Side-chain preferences of a nanobody against UPF0225 protein ECA2332

A loop tryptophan, joined by a second tryptophan from a helix, gave an aromatic character to the site studied on the gammaproteobacterial UPF0225 protein ECA2332. All structures and outcomes described here were computed predictions, and none was tested experimentally.

Target sequence: MSESCPCCSGLQYNACCQPYLTHAATAAEPAILMRSRYTAYVKHDVDYLIATWHPDLHPEKWRESLTESCQNSQWLGLTILATSPGKIPDEGYVEFAARYISEIDSQRTEVMRERSRFLRQHNRWYYIDGVHLQTGRNEPCPCGSGKKYKKCCGQ

Starting nanobody: QGQLVESGGGLVQPGGSLRLSCADAGSDFRTFSIGWYRQAPGKERELVARIISGVVKDYADFVKGRFTISRDNAKSTLYLQMNSLKPEDTAMYYCAKRLRATDDLDDAYWGQGTRVTVSA

Numbering ran sequentially along each chain, not by an antibody scheme. Initially, the binder's CDR2 loop lay against target Trp53 and Trp62, CDR1 met the strand carrying target Asp129, and the framework reached target Glu103 and Ile104.

Round 1. Relative to the starting design, serine 53 to arginine with aspartate 58 to asparagine made the predicted interaction much weaker. Binder Ser53 had rested against target Trp53 and hydrogen-bonded to Tyr127, whereas binder Asp58 was peripheral. The variant could not be placed reliably, leaving its contacts unknown.

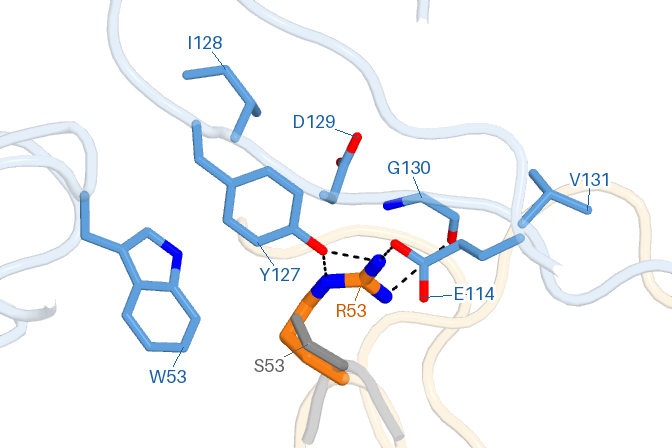
Serine 53 to arginine near target Trp53, Tyr127 and Asp129, with the old side chain gray, the new one orange and target residues blue. In every panel, a dashed line is a polar contact in that particular model; the text goes by what most predictions agree on, which may be fewer bonds.

Round 2. The phenylalanine 29 to serine variant, also built from the start, was the stronger predicted binder and became the running best. Both side chains only grazed target Val131 and His132, but binder Arg30 gained a salt bridge to target Asp129. Removing an underused ring may have let CDR1 settle.

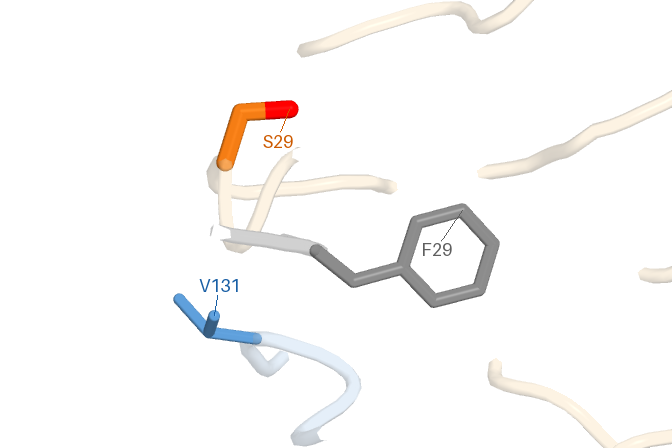
Phenylalanine 29 to serine beside target Val131, with the old binder laid onto the new pose.

Round 3. With serine 29 to isoleucine, the binder was predicted to bind less tightly. Ile29 made the same marginal contacts, while binder Arg30 gained packing against target Val131. The added hydrophobic bulk apparently found little surface to cover.

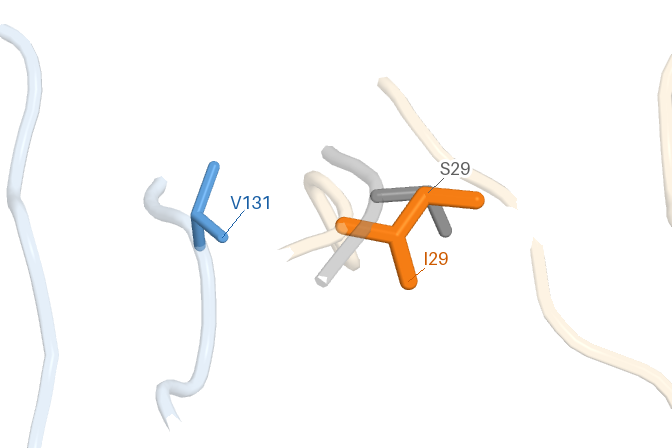
Serine 29 to isoleucine beside target Val131.

Round 4. Relative to the running best, serine 29 to asparagine, glycine 54 to lysine and lysine 57 to tyrosine made the modelled interaction far weaker. No dependable complex emerged. Tyrosine could not preserve the salt bridge from binder Lys57 to target Glu103, although any of the replacements might have been responsible.

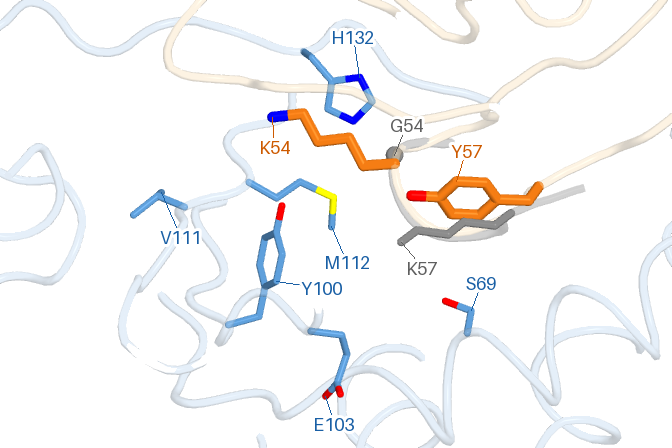
Lysine 57 to tyrosine and glycine 54 to lysine near target Glu103, Met112 and His132.

Round 5. The variant combining valine 56 to isoleucine, aspartate 58 to glutamate and leucine 99 to serine was predicted to be neither stronger nor weaker, and was not kept. Binder Ile56 added target Trp62 to its partners, but binder Ser53 lost packing against target Tyr127, perhaps offsetting this. Binder Glu58 remained peripheral, and Ser99 made no lasting contact.

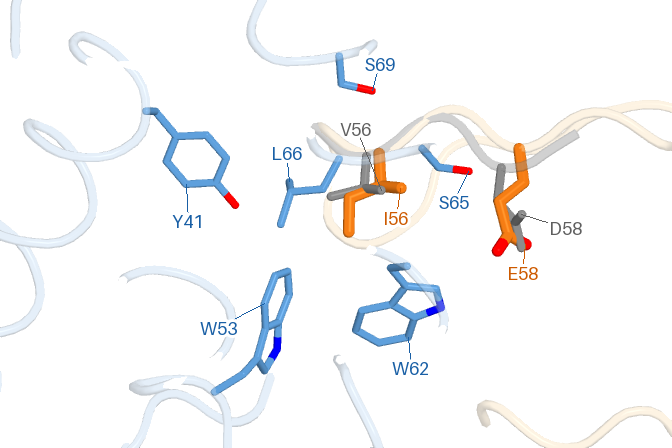
Valine 56 to isoleucine and aspartate 58 to glutamate near target Trp53, Trp62 and Ser65.

Round 6. With arginine 30 to lysine and valine 56 to isoleucine, the binder was expected to bind less tightly. Binder Lys30 lay against target Val131 without bridging to Asp129, and binder Thr31 and Asn73 lost hydrogen bonds to the target backbone. These losses seemingly outweighed new contacts with target Trp62 and Asp129.

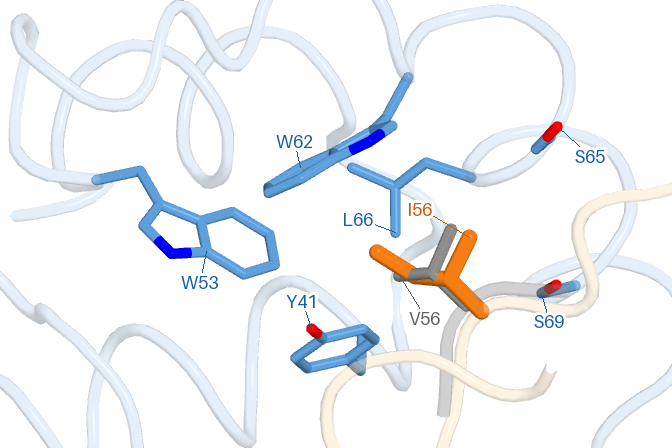
Valine 56 to isoleucine among target Trp53, Trp62 and Leu66.

Round 7. Together, serine 53 to asparagine, aspartate 58 to glutamate and alanine 101 to proline made the predicted interaction weaker than that of the running best. Binder Asn53 still touched target Trp53 but lost both packing and hydrogen bonding with Tyr127, a plausible cost. Binder Pro101 met target Leu57 as alanine had.

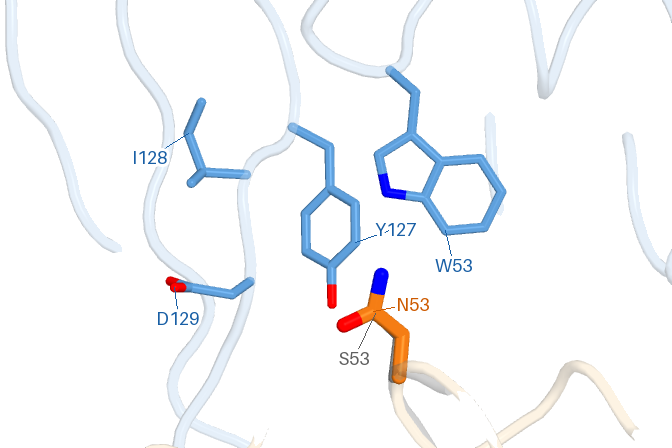
Serine 53 to asparagine near target Trp53 and Tyr127.

Round 8. The variant carrying serine 53 to tyrosine, valine 56 to isoleucine and aspartate 58 to glutamate was the stronger predicted binder, and all three were carried forward. Binder Tyr53 packed against target Trp53, Trp62, Tyr127 and Asp129 and hydrogen-bonded to the Ile128 backbone. A ring with a polar tip plausibly suited this aromatic patch. The other two replacements had appeared in the neutral round 5, which pointed to tyrosine without isolating it.

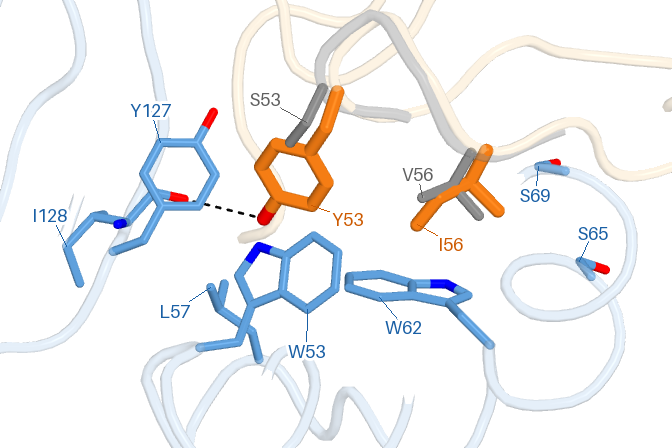
Serine 53 to tyrosine and valine 56 to isoleucine among target Trp53, Trp62, Tyr127 and Ile128.

Round 9. With isoleucine 52 to valine and valine 55 to threonine, modelled binding was less tight. Binder Val52 retained target Trp62, and binder Thr55 added a hydrogen bond to target Tyr41, but binder Tyr53 lost its bond to target Ile128. A hydroxyl may have been costly to bury beside target Trp75 and Met112.

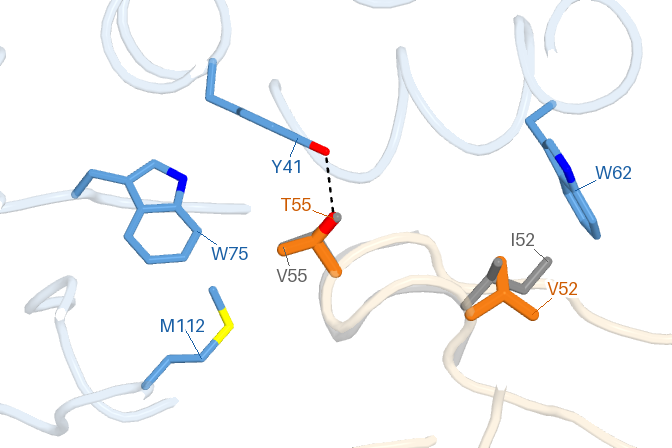
Valine 55 to threonine and isoleucine 52 to valine near target Tyr41, Trp62, Trp75 and Met112.

Round 10. Relative to the running best, serine 29 to tyrosine with lysine 57 to tyrosine weakened the computed interaction. Binder Tyr29 engaged target His132, while binder Tyr57 exchanged the salt bridge with target Glu103 for packing and a hydrogen bond. Binder Tyr53 and Val55 each lost a hydrogen bond, suggesting that CDR2 sat less well.

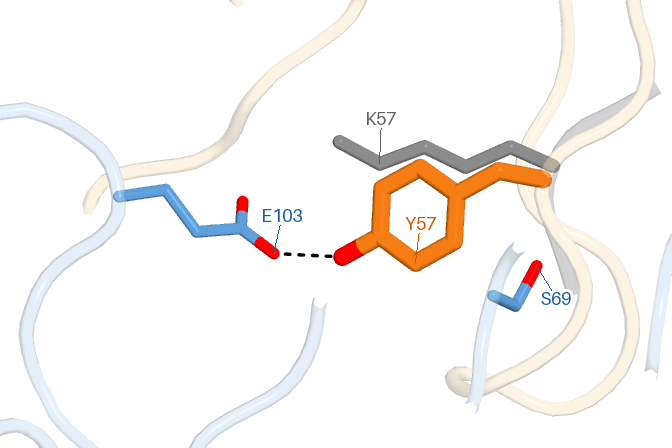
Lysine 57 to tyrosine beside target Ser69 and Glu103.

Round 11. The variant with arginine 30 to lysine and leucine 99 to serine was the stronger predicted binder and became the running best. Unlike in round 6, binder Lys30 preserved the salt bridge to target Asp129, despite the nearby positive charge of target Arg117. Binder position 99 made no persistent contact before or after, so the contacts did not explain the gain.

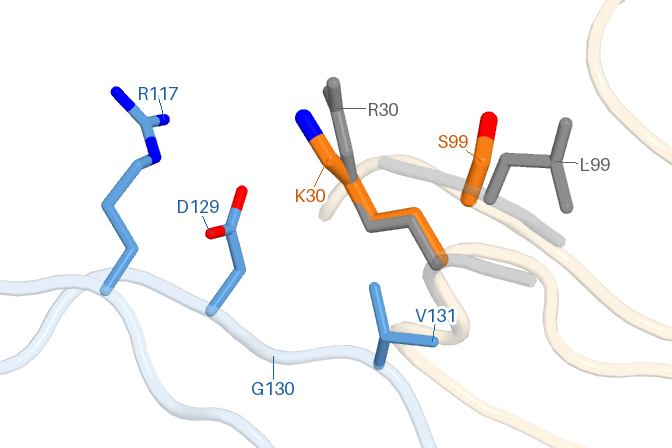
Arginine 30 to lysine and leucine 99 to serine, shown with target Arg117 and Asp129.

Round 12. With tyrosine 53 to glycine and valine 55 to isoleucine, the binder was predicted to bind far less tightly. Binder Ile55 kept valine's contacts, whereas Gly53 gave up target Trp53, Trp62, Tyr127 and Ile128. Vacating the aromatic patch was the likelier cause.

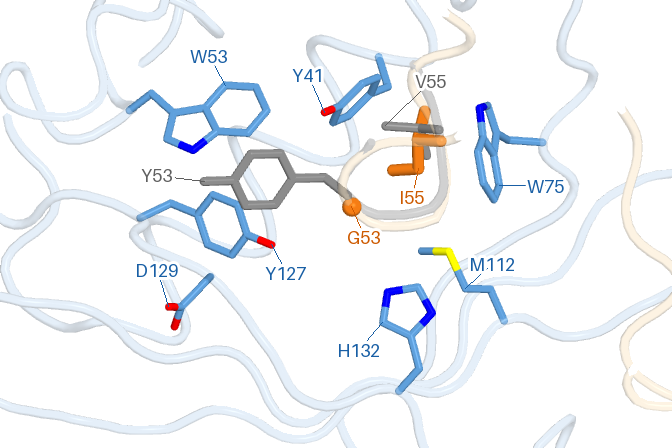
Valine 55 to isoleucine and tyrosine 53 to glycine near target Tyr41, Trp53, Trp75 and Tyr127.

Round 13. Relative to the running best, lysine 30 to arginine, phenylalanine 32 to glutamine and isoleucine 56 to proline made the modelled interaction much weaker. The binder shifted, its Arg30 missing target Asp129, its Gln32 missing target Trp62 and its Pro56 missing target Trp53. Proline's constrained backbone and the loss of a ring could both have contributed.

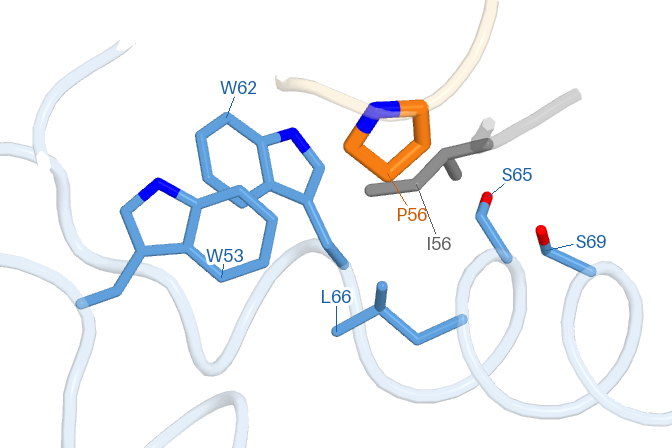
Isoleucine 56 to proline near target Trp53, Trp62 and Leu66.

Round 14. The serine 29 to phenylalanine variant, built from the running best, was the weaker predicted binder. The restored ring merely brushed target Val131 and His132. Contacts gained elsewhere did not account for the decline, which nevertheless mirrored round 2.

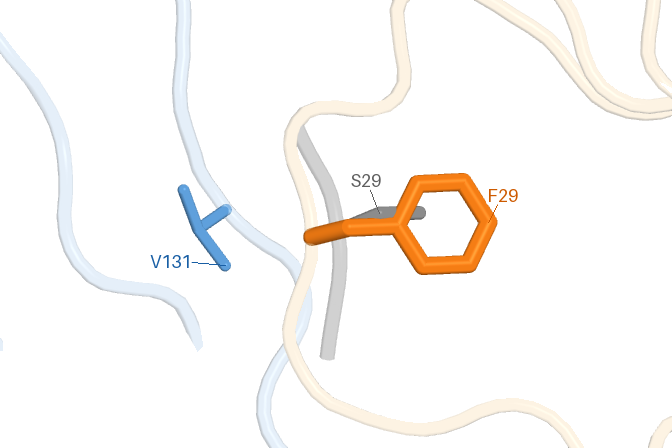
Serine 29 to phenylalanine beside target Val131.

Round 15. With serine 27 to tyrosine, isoleucine 52 to leucine and isoleucine 56 to phenylalanine, expected binding was far less tight, and the binder's placement was uncertain. Binder Ser27 had lacked a stable partner, but both isoleucines had rested on target Trp62, where differently shaped side chains may have fitted poorly.

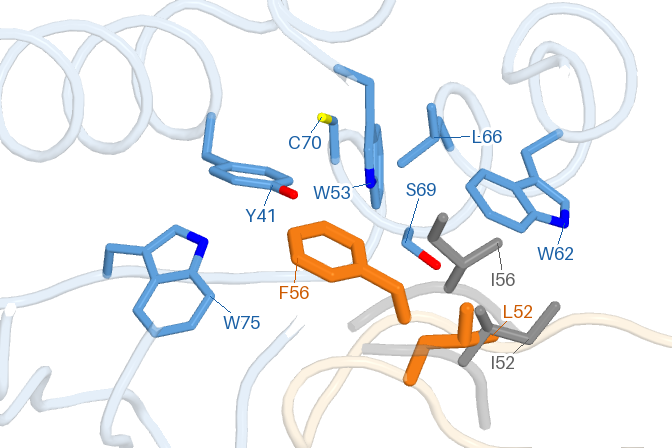
Isoleucine 56 to phenylalanine and isoleucine 52 to leucine near target Trp53, Trp62 and Leu66.

Round 16. Relative to the running best, phenylalanine 32 to leucine, tyrosine 53 to lysine and isoleucine 56 to leucine greatly weakened the predicted interaction. All three outgoing residues had touched target Trp62. That cluster was probably disrupted, though no trustworthy structure was available to show how.

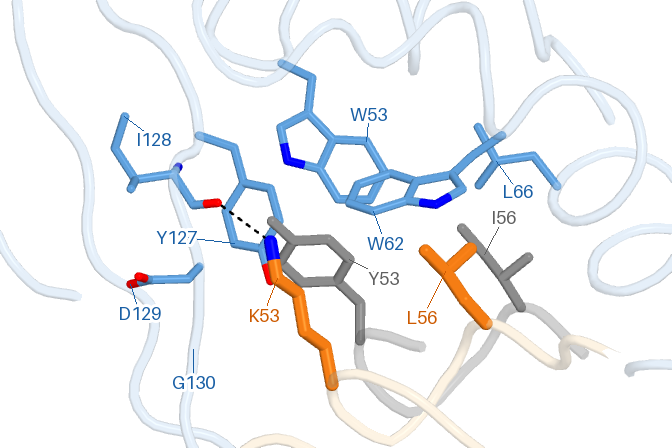
Tyrosine 53 to lysine and isoleucine 56 to leucine near target Trp53, Trp62 and Tyr127.

The overall best design came from round 11 and was predicted to bind far better than the start, through a confidently modelled interface. Its new residues were Ser29, Lys30, Tyr53, Ile56, Glu58 and Ser99.

Final nanobody: QGQLVESGGGLVQPGGSLRLSCADAGSDSKTFSIGWYRQAPGKERELVARIIYGVIKEYADFVKGRFTISRDNAKSTLYLQMNSLKPEDTAMYYCAKRSRATDDLDDAYWGQGTRVTVSA

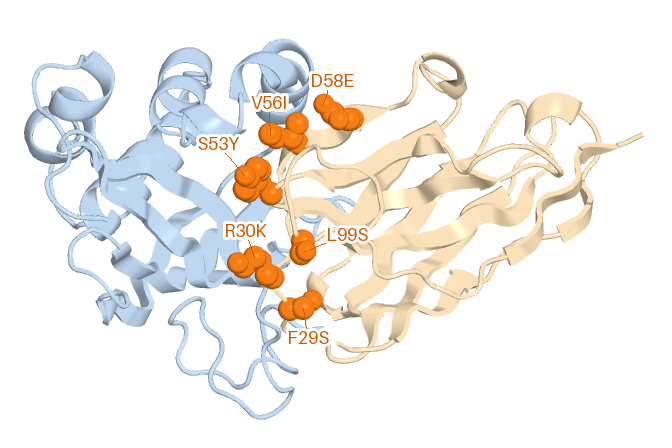
The final complex, with the target pale blue, the binder pale orange and side chains differing from the start as orange spheres.

The predictions favored a hydrophobic centre, with binder Tyr53 and Ile56 against target Trp53 and Trp62, binder Phe32 and Ile52 also on Trp62, and binder Val55 against target Tyr41, Trp75 and Met112. Around it they favored complementary charges, pairing binder Lys30, Lys57, Lys64 and Asp72 with target Asp129, Glu103, Glu68 and Arg108, respectively. Binder Thr31 and Asn73 supplied hydrogen bonds, although these, like Lys64 and Asp72, were never varied. The clearest preference was for small, polar serine over isoleucine or phenylalanine at binder position 29. More tentatively, because the replacements came in groups, the predictions disfavored glycine, asparagine or a positive charge at binder position 53, a polar residue at 55, proline, leucine or phenylalanine at 56, and tyrosine at 57.